A proline in a surface loop marked one edge of the site on the target, a DUF3251 domain-containing protein from Erwinia. The rest comprised strands, other loops and a short stretch of helix, and the binder was a nanobody. Every structure and every statement about binding here came from computation, not measurement.

Target sequence: MLKSQIGDMRLSLSHIESEANGTRAILHFRAAGENTLPAFTARIEWGEMDPTTGKPLQADSQSQAISVADSLLPRSEVTVPLRLSNIAPEQLGYLRVHDVVPQTASPPAATP

Starting nanobody: EVQLVESGGGLVQAGGSLRLSCVASGIIYRKGMMAWYRQPPGNERDWVATIKGSVTHYADSVKGRFTVSRDNAKNTLYLQMNSLEPEDTATYYCWDALFMIWGQGTLVTVSS

Co-folded model of the target and the binder:
Amino acid sequence: MLKSQIGDMRLSLSHIESEANGTRAILHFRAAGENTLPAFTARIEWGEMDPTTGKPLQADSQSQAISVADSLLPRSEVTVPLRLSNIAPEQLGYLRVHDVVPQTASPPAATP
Amino acid sequence: EVQLVESGGGLVQAGGSLRLSCVASGIIYRKGMMAWYRQPPGNERDWVATIKGSVTHYADSVKGRFTVSRDNAKNTLYLQMNSLEPEDTATYYCWDALFMIWGQGTLVTVSS
């Protein structure tokens, strides 16, 4: 379960296939509750996993931004096609979604 | 969403055997990495065994006694534990690497 400021979501990954410079896949989002979730942006992070520690092999694993332009209705899913650079399907150890922000959200608070 | 539920724990005498099961609800990446961890009373969670595809890895303390396996048709991860010792007493956790998901754990108590 992904917990976020817009609500809880269930994640799955399908159609994981090799391509010339990485892995393509389809990321699925489903609302966990009965409320419609707004359109949002997020970041994904991916990389290899150490089989004996359960930790990422690379501390600065790769990441990219994603955008979900449609609202997520209850019992429905939204999909995001992914192109994961510099990783073969057999090397793909983990995928994290974080920094979920509604697209109609308040101005960014990015100033340190 | 993938949820992991462990079962098969209990009280067993030293030298005995147990088989733990971890049933996954939802879509599991069949070639992905799953593992068993254990947390002895009052201690940190320790890695026990990992499976990715058909390749397995074991902590030195369990090699030759424990066997990890997977039944993809049943979405189930197993840990066969033989020649149990009191030092194997712990809560055993199932773990899936792709979205870094933990089960709730199953208690194994090995008495002298």
């Amino acid at each position: 379960m992904l917990k976020s400021q817009i609500g809880d979501m269930r994640l799955s990954l399908s159609h994981i296939e090799s391509e010339a410079n990485g892995t393509r896949a389809i990321l699925h989002f489903r609302a966990a509750g009965e409320n419609t979730l707004p359109a949002f942006t997020a970041r994904i992070e991916w990389g290899e996993m150490d089989p004996t520690t359960g930790k990422p092999l690379q501390a600065d694993s790769q990441s990219q931004a994603i955008s979900v332009a449609d609202s997520l209705l209850p019992r429905s899913e939204v999909t995001v096609p992914l192109r994961l650079s510099n990783i073969a399907p057999e090397q793909l150890g983990y995928l994290r979604v974080h920094d979920v922000v509604p697209q109609t959200a308040s101005p960014p608070a990015a100033t340190p | 969403e993938v949820q992991l539920v462990e079962s098969g724990g209990g009280l067993v005498q030293a030298g005995g055997s147990l088989r733990l099961s971890c049933v996954a609800s939802g879509i599991i990446y069949r070639k992905g990495m799953m593992a068993w961890y254990r947390q002895p009373p009052g201690n940190e969670r320790d890695w026990v065994a990992t499976i990715k595809g058909s390749v397995t890895h074991y902590a030195d303390s369990v090699k030759g006694r424990f066997t990890v396996s997977r039944d993809n048709a049943k979405n189930t991860l197993y840990l066969q534990m033989n020649s149990l010792e009191p030092e194997d007493t712990a809560t055993y956790y199932c773990w899936d690497a792709l979205f870094m998901i933990w089960g709730q754990g199953t208690l194994v108590t090995v008495s002298s």

Residues were numbered sequentially along each chain, without an antibody numbering scheme. Initially, the binder's CDR3 lay against the target's strands, CDR1 reached target Ile16 and Pro89, and CDR2 met the loop proline, Pro51. Each step made swaps in the working design, the best binder so far, and was judged against it.

## Step 1: CDR1 and CDR3

Together, p.Tyr29Phe, p.Ala97Ser and p.Leu98Ile left the predicted hold on the target far looser. No reliable pose emerged, and the swaps were dropped. Binder Tyr29 had hydrogen-bonded to the backbone of target Pro89, while binder Ala97 and Leu98 had rested on target Met49 and on Leu13, Leu92 and Tyr94, respectively. No single swap could be blamed.

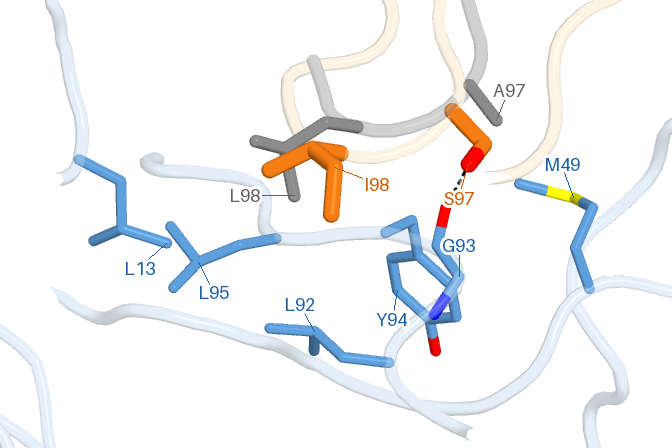
Swaps p.Leu98Ile and p.Ala97Ser near target Leu13, Met49 and Tyr94, with old side chains gray, new ones orange and target residues blue. These views use one predicted model apiece and draw its polar contacts as dashes; the discussion ignores those that don't recur across predictions.

## Step 2: CDR1 and CDR2

With p.Tyr29Phe, p.Lys31Leu and p.Gly53Leu, binding was likely to be much poorer. The variant could not be placed with confidence and was discarded. Binder Lys31 and Gly53 had made no consistent contacts, and phenylalanine lacked the tyrosine hydroxyl, but their contributions were inseparable.

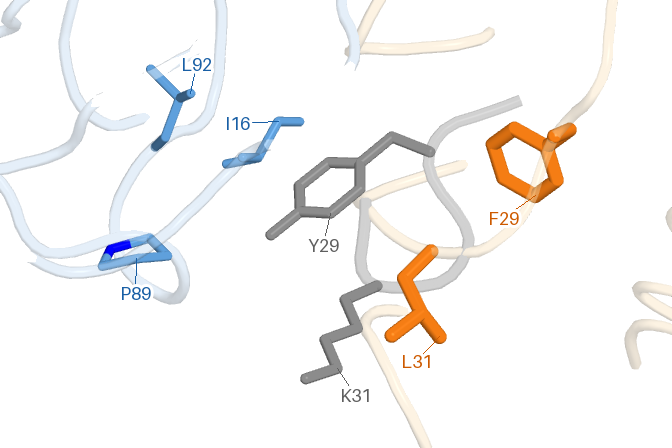
Swaps p.Tyr29Phe and p.Lys31Leu, overlaid on the earlier pose, near target Ile16, Pro89 and Leu92.

## Step 3: CDR2 and CDR3

Engineered into the working design, p.Lys52Arg, p.His57Trp and p.Ala97Ser tightened predicted binding. Binder Arg52 kept lysine's hydrogen bond to the backbone of target Glu90. The larger ring of binder Trp57 covered target Thr52 as well as Pro51. Binder Ser97 stayed against target Met49 and, having a hydroxyl, added a hydrogen bond to the Gly93 backbone. All three were carried forward, and in this new working design binder Lys31 formed a salt bridge with target Glu90.

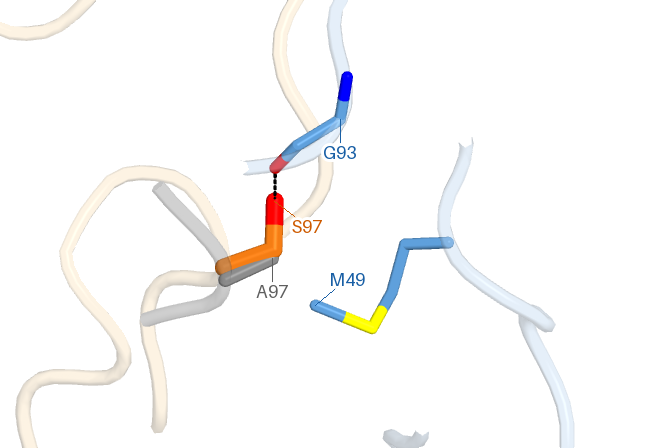
Swap p.Ala97Ser beside target Met49 and Gly93.

## Step 4: Positions 31, 54 and 57

The combination of p.Lys31Asn, p.Ser54Gly and p.Trp57His was expected to weaken binding greatly. The pose moved, uncharged Asn31 lost the salt bridge to target Glu90, and binder His57 no longer held target Pro51 or Thr52. Binder position 54 made no lasting contact either way. The set was dropped.

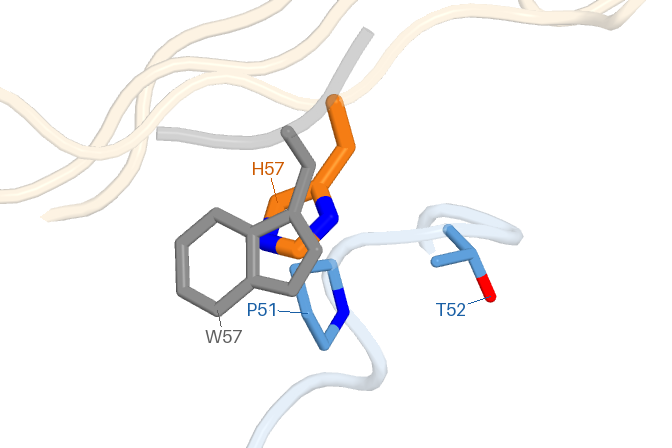
Swap p.Trp57His with target Pro51 and Thr52.

## Step 5: Position 57

The variant carrying p.Trp57His alone had much lower predicted affinity. Histidine still touched target Pro51 and Thr52, but binder Lys31 lost its salt bridge to target Glu90. This reversal suggested that tryptophan had contributed in step 3, perhaps by steadying the wider interface. Trp57 stayed.

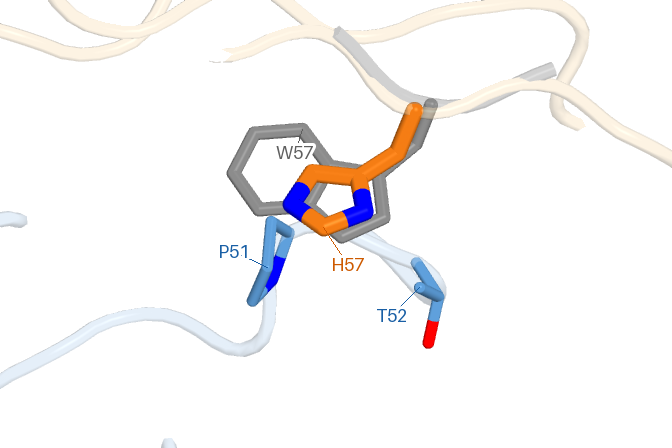
The lone swap p.Trp57His beside target Pro51 and Thr52.

## Step 6: Position 33

For p.Met33Trp, the model indicated severely impaired binding. The flexible CDR1 methionine had fitted against target Met49 and Pro51, whereas tryptophan gave no dependable pose. Its rigid rings were probably too bulky there, and Met33 was kept.

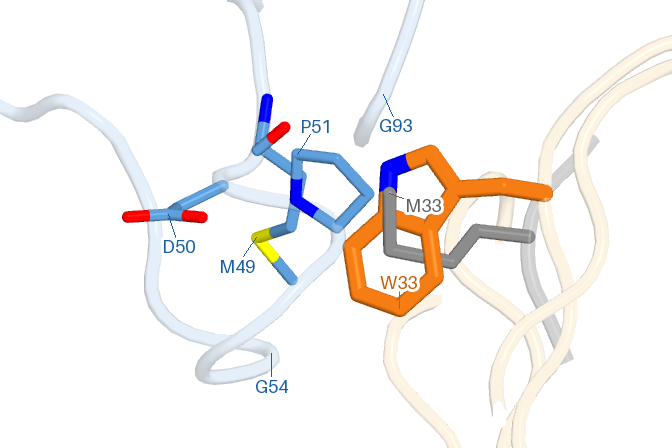
Swap p.Met33Trp near target Met49, Asp50 and Pro51.

## Step 7: Position 29

The swap p.Tyr29Lys left the modelled hold looser. Tyrosine had lain against target Ile16 and bonded to the Pro89 backbone, while lysine only grazed target Leu13 and Ile16. A flexible, charged chain seemed a poor substitute on this nonpolar surface, and it was not adopted.

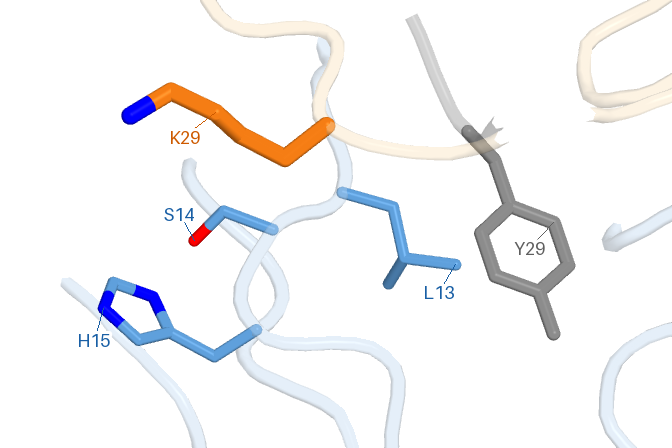
Swap p.Tyr29Lys, with the old binder overlaid on the new pose, near target Leu13, Ser14 and His15.

## Step 8: All three CDRs

With p.Tyr29Phe, p.Arg52Asp and p.Ser97Thr, binding was likely to be far poorer. No credible pose remained, and the set was rejected. Each original residue had hydrogen-bonded to the target backbone, at Pro89, Glu90 and Gly93 respectively. Aspartate might have been repelled by target Glu90, though this was not isolated.

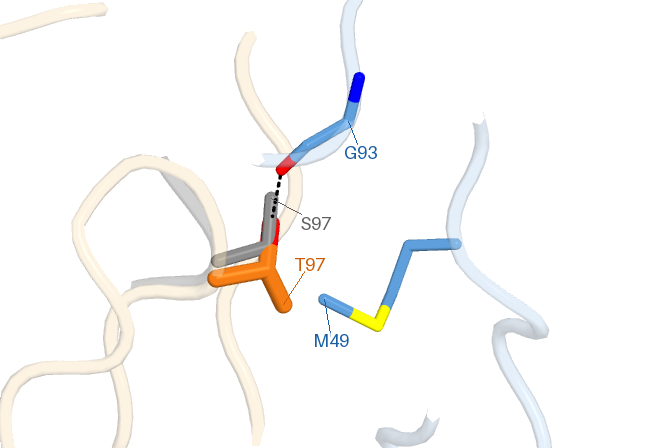
Swap p.Ser97Thr beside target Met49 and Gly93.

## Step 9: Positions 29, 98 and 99

Introduced together, p.Tyr29Arg, p.Leu98Phe and p.Phe99Leu sharply loosened predicted binding. The complex had no trustworthy pose. Binder Leu98 and Phe99 had covered a hydrophobic patch including target Leu11, Leu13, Leu27 and Leu95. Exchanging them may have spoiled that fit, but Tyr29 was also removed. None was kept.

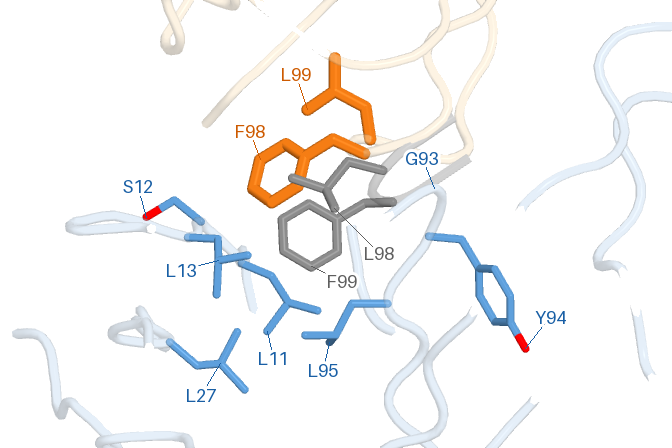
Swaps p.Leu98Phe and p.Phe99Leu, overlaid on the earlier pose, near target Leu11, Leu13, Tyr94 and Leu95.

## Step 10: Positions 29, 99 and 100

The swaps p.Tyr29Pro, p.Phe99Ser and p.Met100Val were expected to weaken binding drastically. They gave no convincing pose and were dropped. Two aromatic rings disappeared, along with the binder methionine that had touched target Met49, Pro56 and Tyr94, so lost nonpolar surface was a plausible cause.

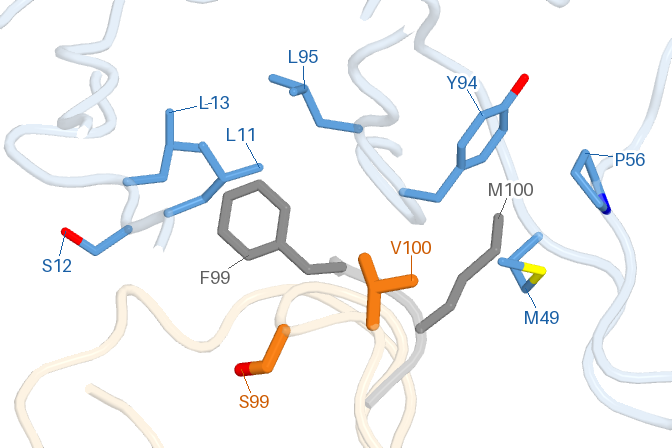
Swaps p.Phe99Ser and p.Met100Val, overlaid on the earlier pose, near target Leu11, Met49 and Tyr94.

## Step 11: Positions 31, 33 and 52

The variant with p.Lys31Leu, p.Met33Trp and p.Arg52His had far lower computed affinity. It too lacked a reliable pose and was discarded. It replaced both basic binder residues engaging target Glu90, although step 6 suggested that Trp33 alone could account for the result.

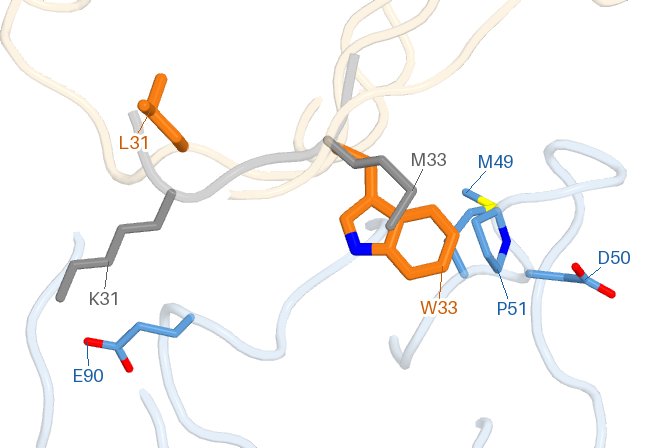
Swaps p.Met33Trp and p.Lys31Leu near target Met49, Pro51 and Glu90.

## Step 12: Position 100

For p.Met100Gln, the model indicated improved binding. This CDR3 position gave up target Met49, Pro56 and Tyr94 to lie against target Arg96 and hydrogen-bond with it. Binder Arg52 also gained contact with target Gln91. An amide, able to accept a bond from arginine, apparently suited this edge of the site, and Gln100 joined the working design.

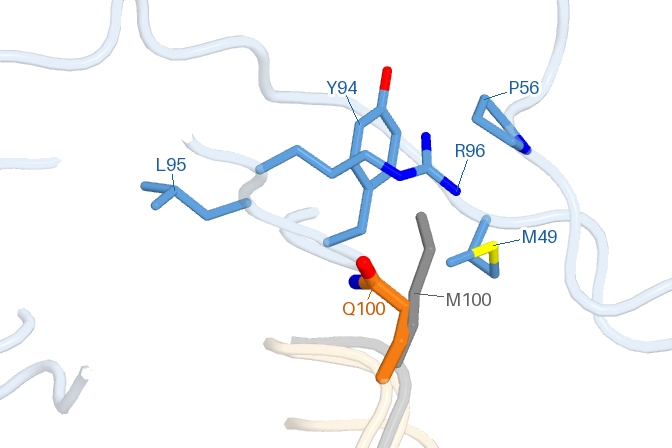
Swap p.Met100Gln among target Met49, Pro56, Tyr94 and Arg96.

## Step 13: Within CDR1

Together, p.Ile28Pro, p.Tyr29Phe and p.Lys31Ile left the predicted hold looser. Binder Pro28 reached target Ile16, binder Ile31 met target Ile16, Pro89 and Leu92, and binder Gly32 gained a backbone bond to target Leu92. However, Phe29 disengaged and the salt bridge to target Glu90 vanished. The gains apparently did not repay the losses, and the set was dropped.

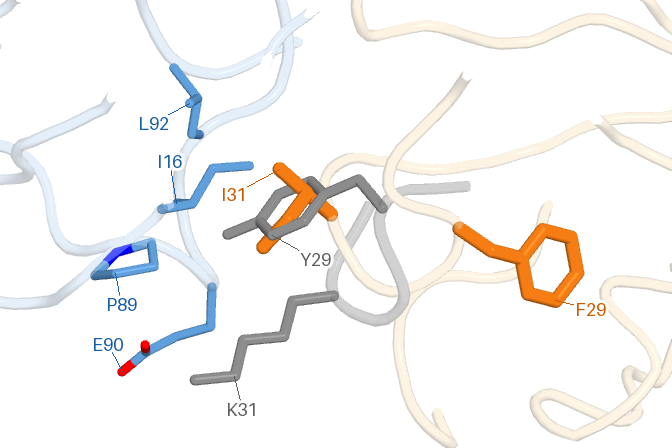
Swaps p.Lys31Ile and p.Tyr29Phe near target Ile16, Pro89, Glu90 and Leu92.

## Step 14: Position 97

With p.Ser97Leu, binding was likely to be much poorer. No dependable pose was found. Leucine could not replace serine's hydrogen bond to target Gly93 and, since alanine had been tolerated, probably also crowded the space beside target Met49. Ser97 remained.

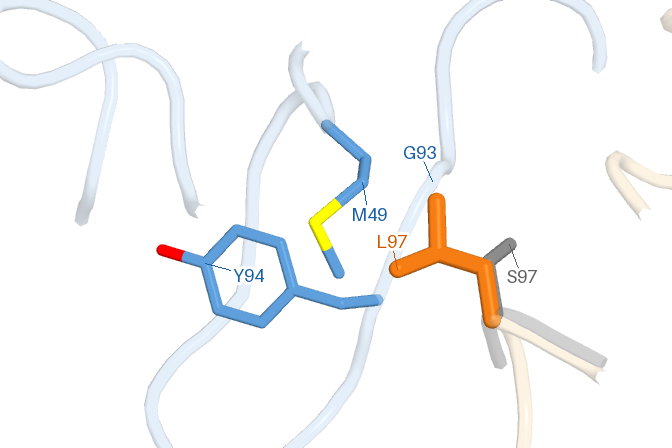
Swap p.Ser97Leu, overlaid on the earlier pose, near target Met49, Gly93 and Tyr94.

## Step 15: Position 29

Placed in the working design, p.Tyr29Ile loosened modelled binding. Isoleucine kept no stable contact with target Ile16 or Pro89, and binder Lys31 and Arg52 lost packing against the target's helix. Hydrophobicity alone thus seemed insufficient without tyrosine's reach and hydroxyl, so Tyr29 stayed.

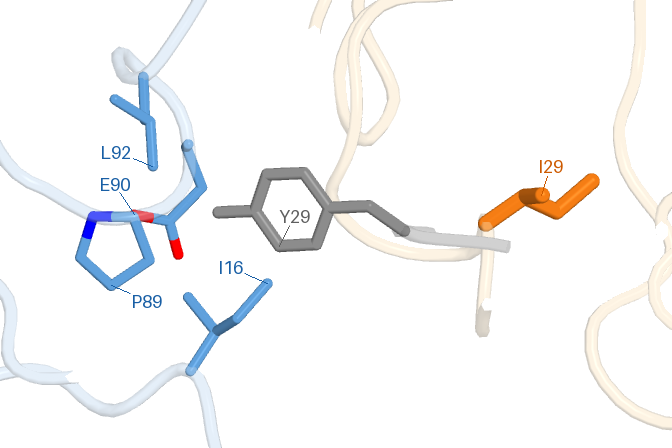
Swap p.Tyr29Ile near target Ile16, Pro89 and Glu90.

## Step 16: Position 98

The swap p.Leu98Tyr was expected to weaken binding greatly. Tyrosine kept the backbone pairing with target Leu95 and gained a bond to the Leu92 backbone, but left Leu13 and Tyr94 for Ile16 and Gly93. Binder Tyr29 lost target Pro89, and binder Gln100 lost its bond to target Arg96. The larger ring probably disturbed its neighbours, and Leu98 was retained.

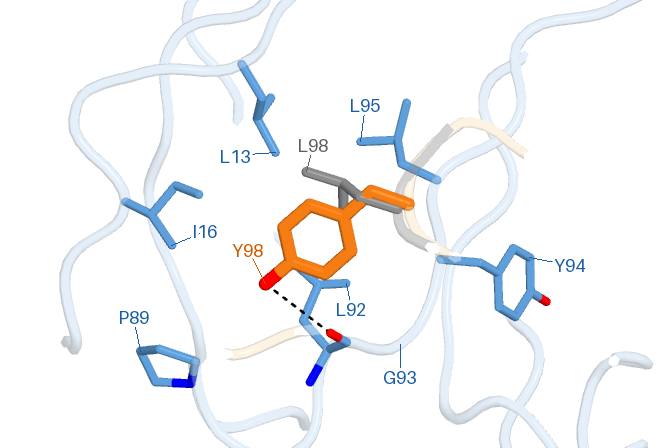
Swap p.Leu98Tyr among target Leu13, Ile16, Leu92 and Leu95.

## Step 17: Position 57

The p.Trp57Leu variant had lower predicted affinity. Leucine touched target Pro51 but not Thr52. Binder Lys31 also lost target Pro89, and binder Arg52 lost both target Gln91 and its bond to Glu90. The smaller side chain seemed to give less support and was not kept.

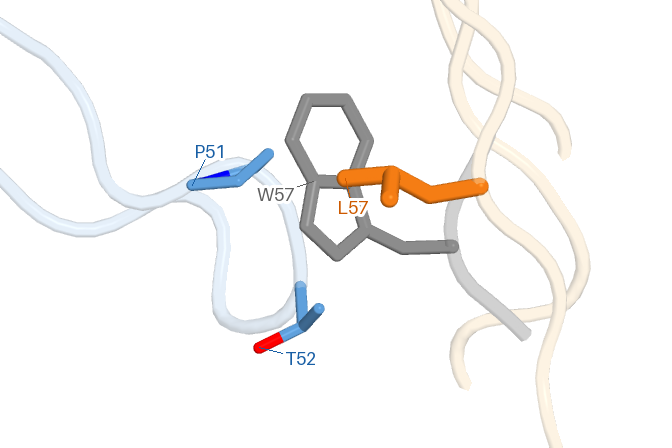
Swap p.Trp57Leu beside target Pro51 and Thr52.

## Step 18: Position 57

For p.Trp57Tyr, the model indicated impaired binding. Tyrosine likewise reached only target Pro51, with the same losses at binder Lys31 and Arg52. Tryptophan stayed, its broad double ring apparently mattering more than aromaticity. Local contacts were not the whole explanation, since histidine had retained both in step 5.

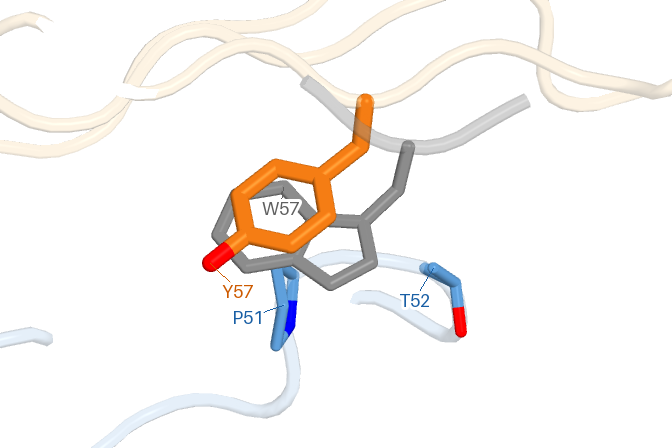
Swap p.Trp57Tyr beside target Pro51 and Thr52.

## What the target wanted

The best design came from step 12 and carried p.Lys52Arg, p.His57Trp, p.Ala97Ser and p.Met100Gln. It was predicted to bind far better than the start, with a confidently modelled interface.

Final nanobody: EVQLVESGGGLVQAGGSLRLSCVASGIIYRKGMMAWYRQPPGNERDWVATIRGSVTWYADSVKGRFTVSRDNAKNTLYLQMNSLEPEDTATYYCWDSLFQIWGQGTLVTVSS

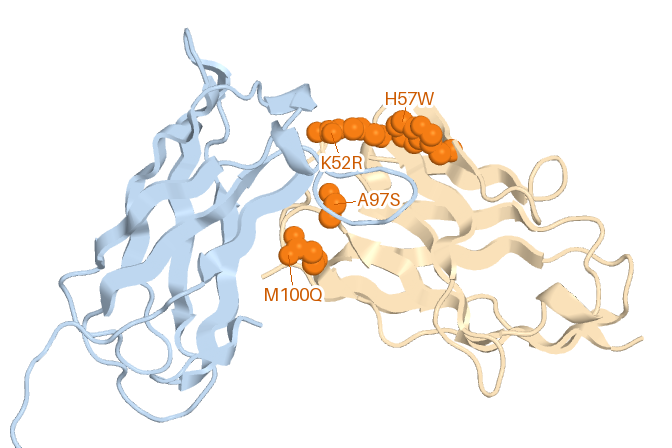
The final complex, with the target pale blue, the binder pale orange and side chains differing from the start as orange spheres.

On the target's strands, the predictions favored a hydrophobic CDR3 pair, Leu98 and Phe99, although the latter was never changed alone. Flanking it, they favored small, hydroxyl-bearing Ser97 by target Gly93 and the Gln100 amide by target Arg96. Target Pro51 suited flexible Met33 and broad Trp57 on the binder, whose Trp47 and Thr50 bonded to that proline's backbone. At the target's helix, they favored binder Tyr29 against Pro89 and, on less direct evidence, basic Lys31 and Arg52 by Glu90.

They argued against extra bulk at binder positions 33, 97 and 98, smaller side chains at 57, and giving up the tyrosine at 29.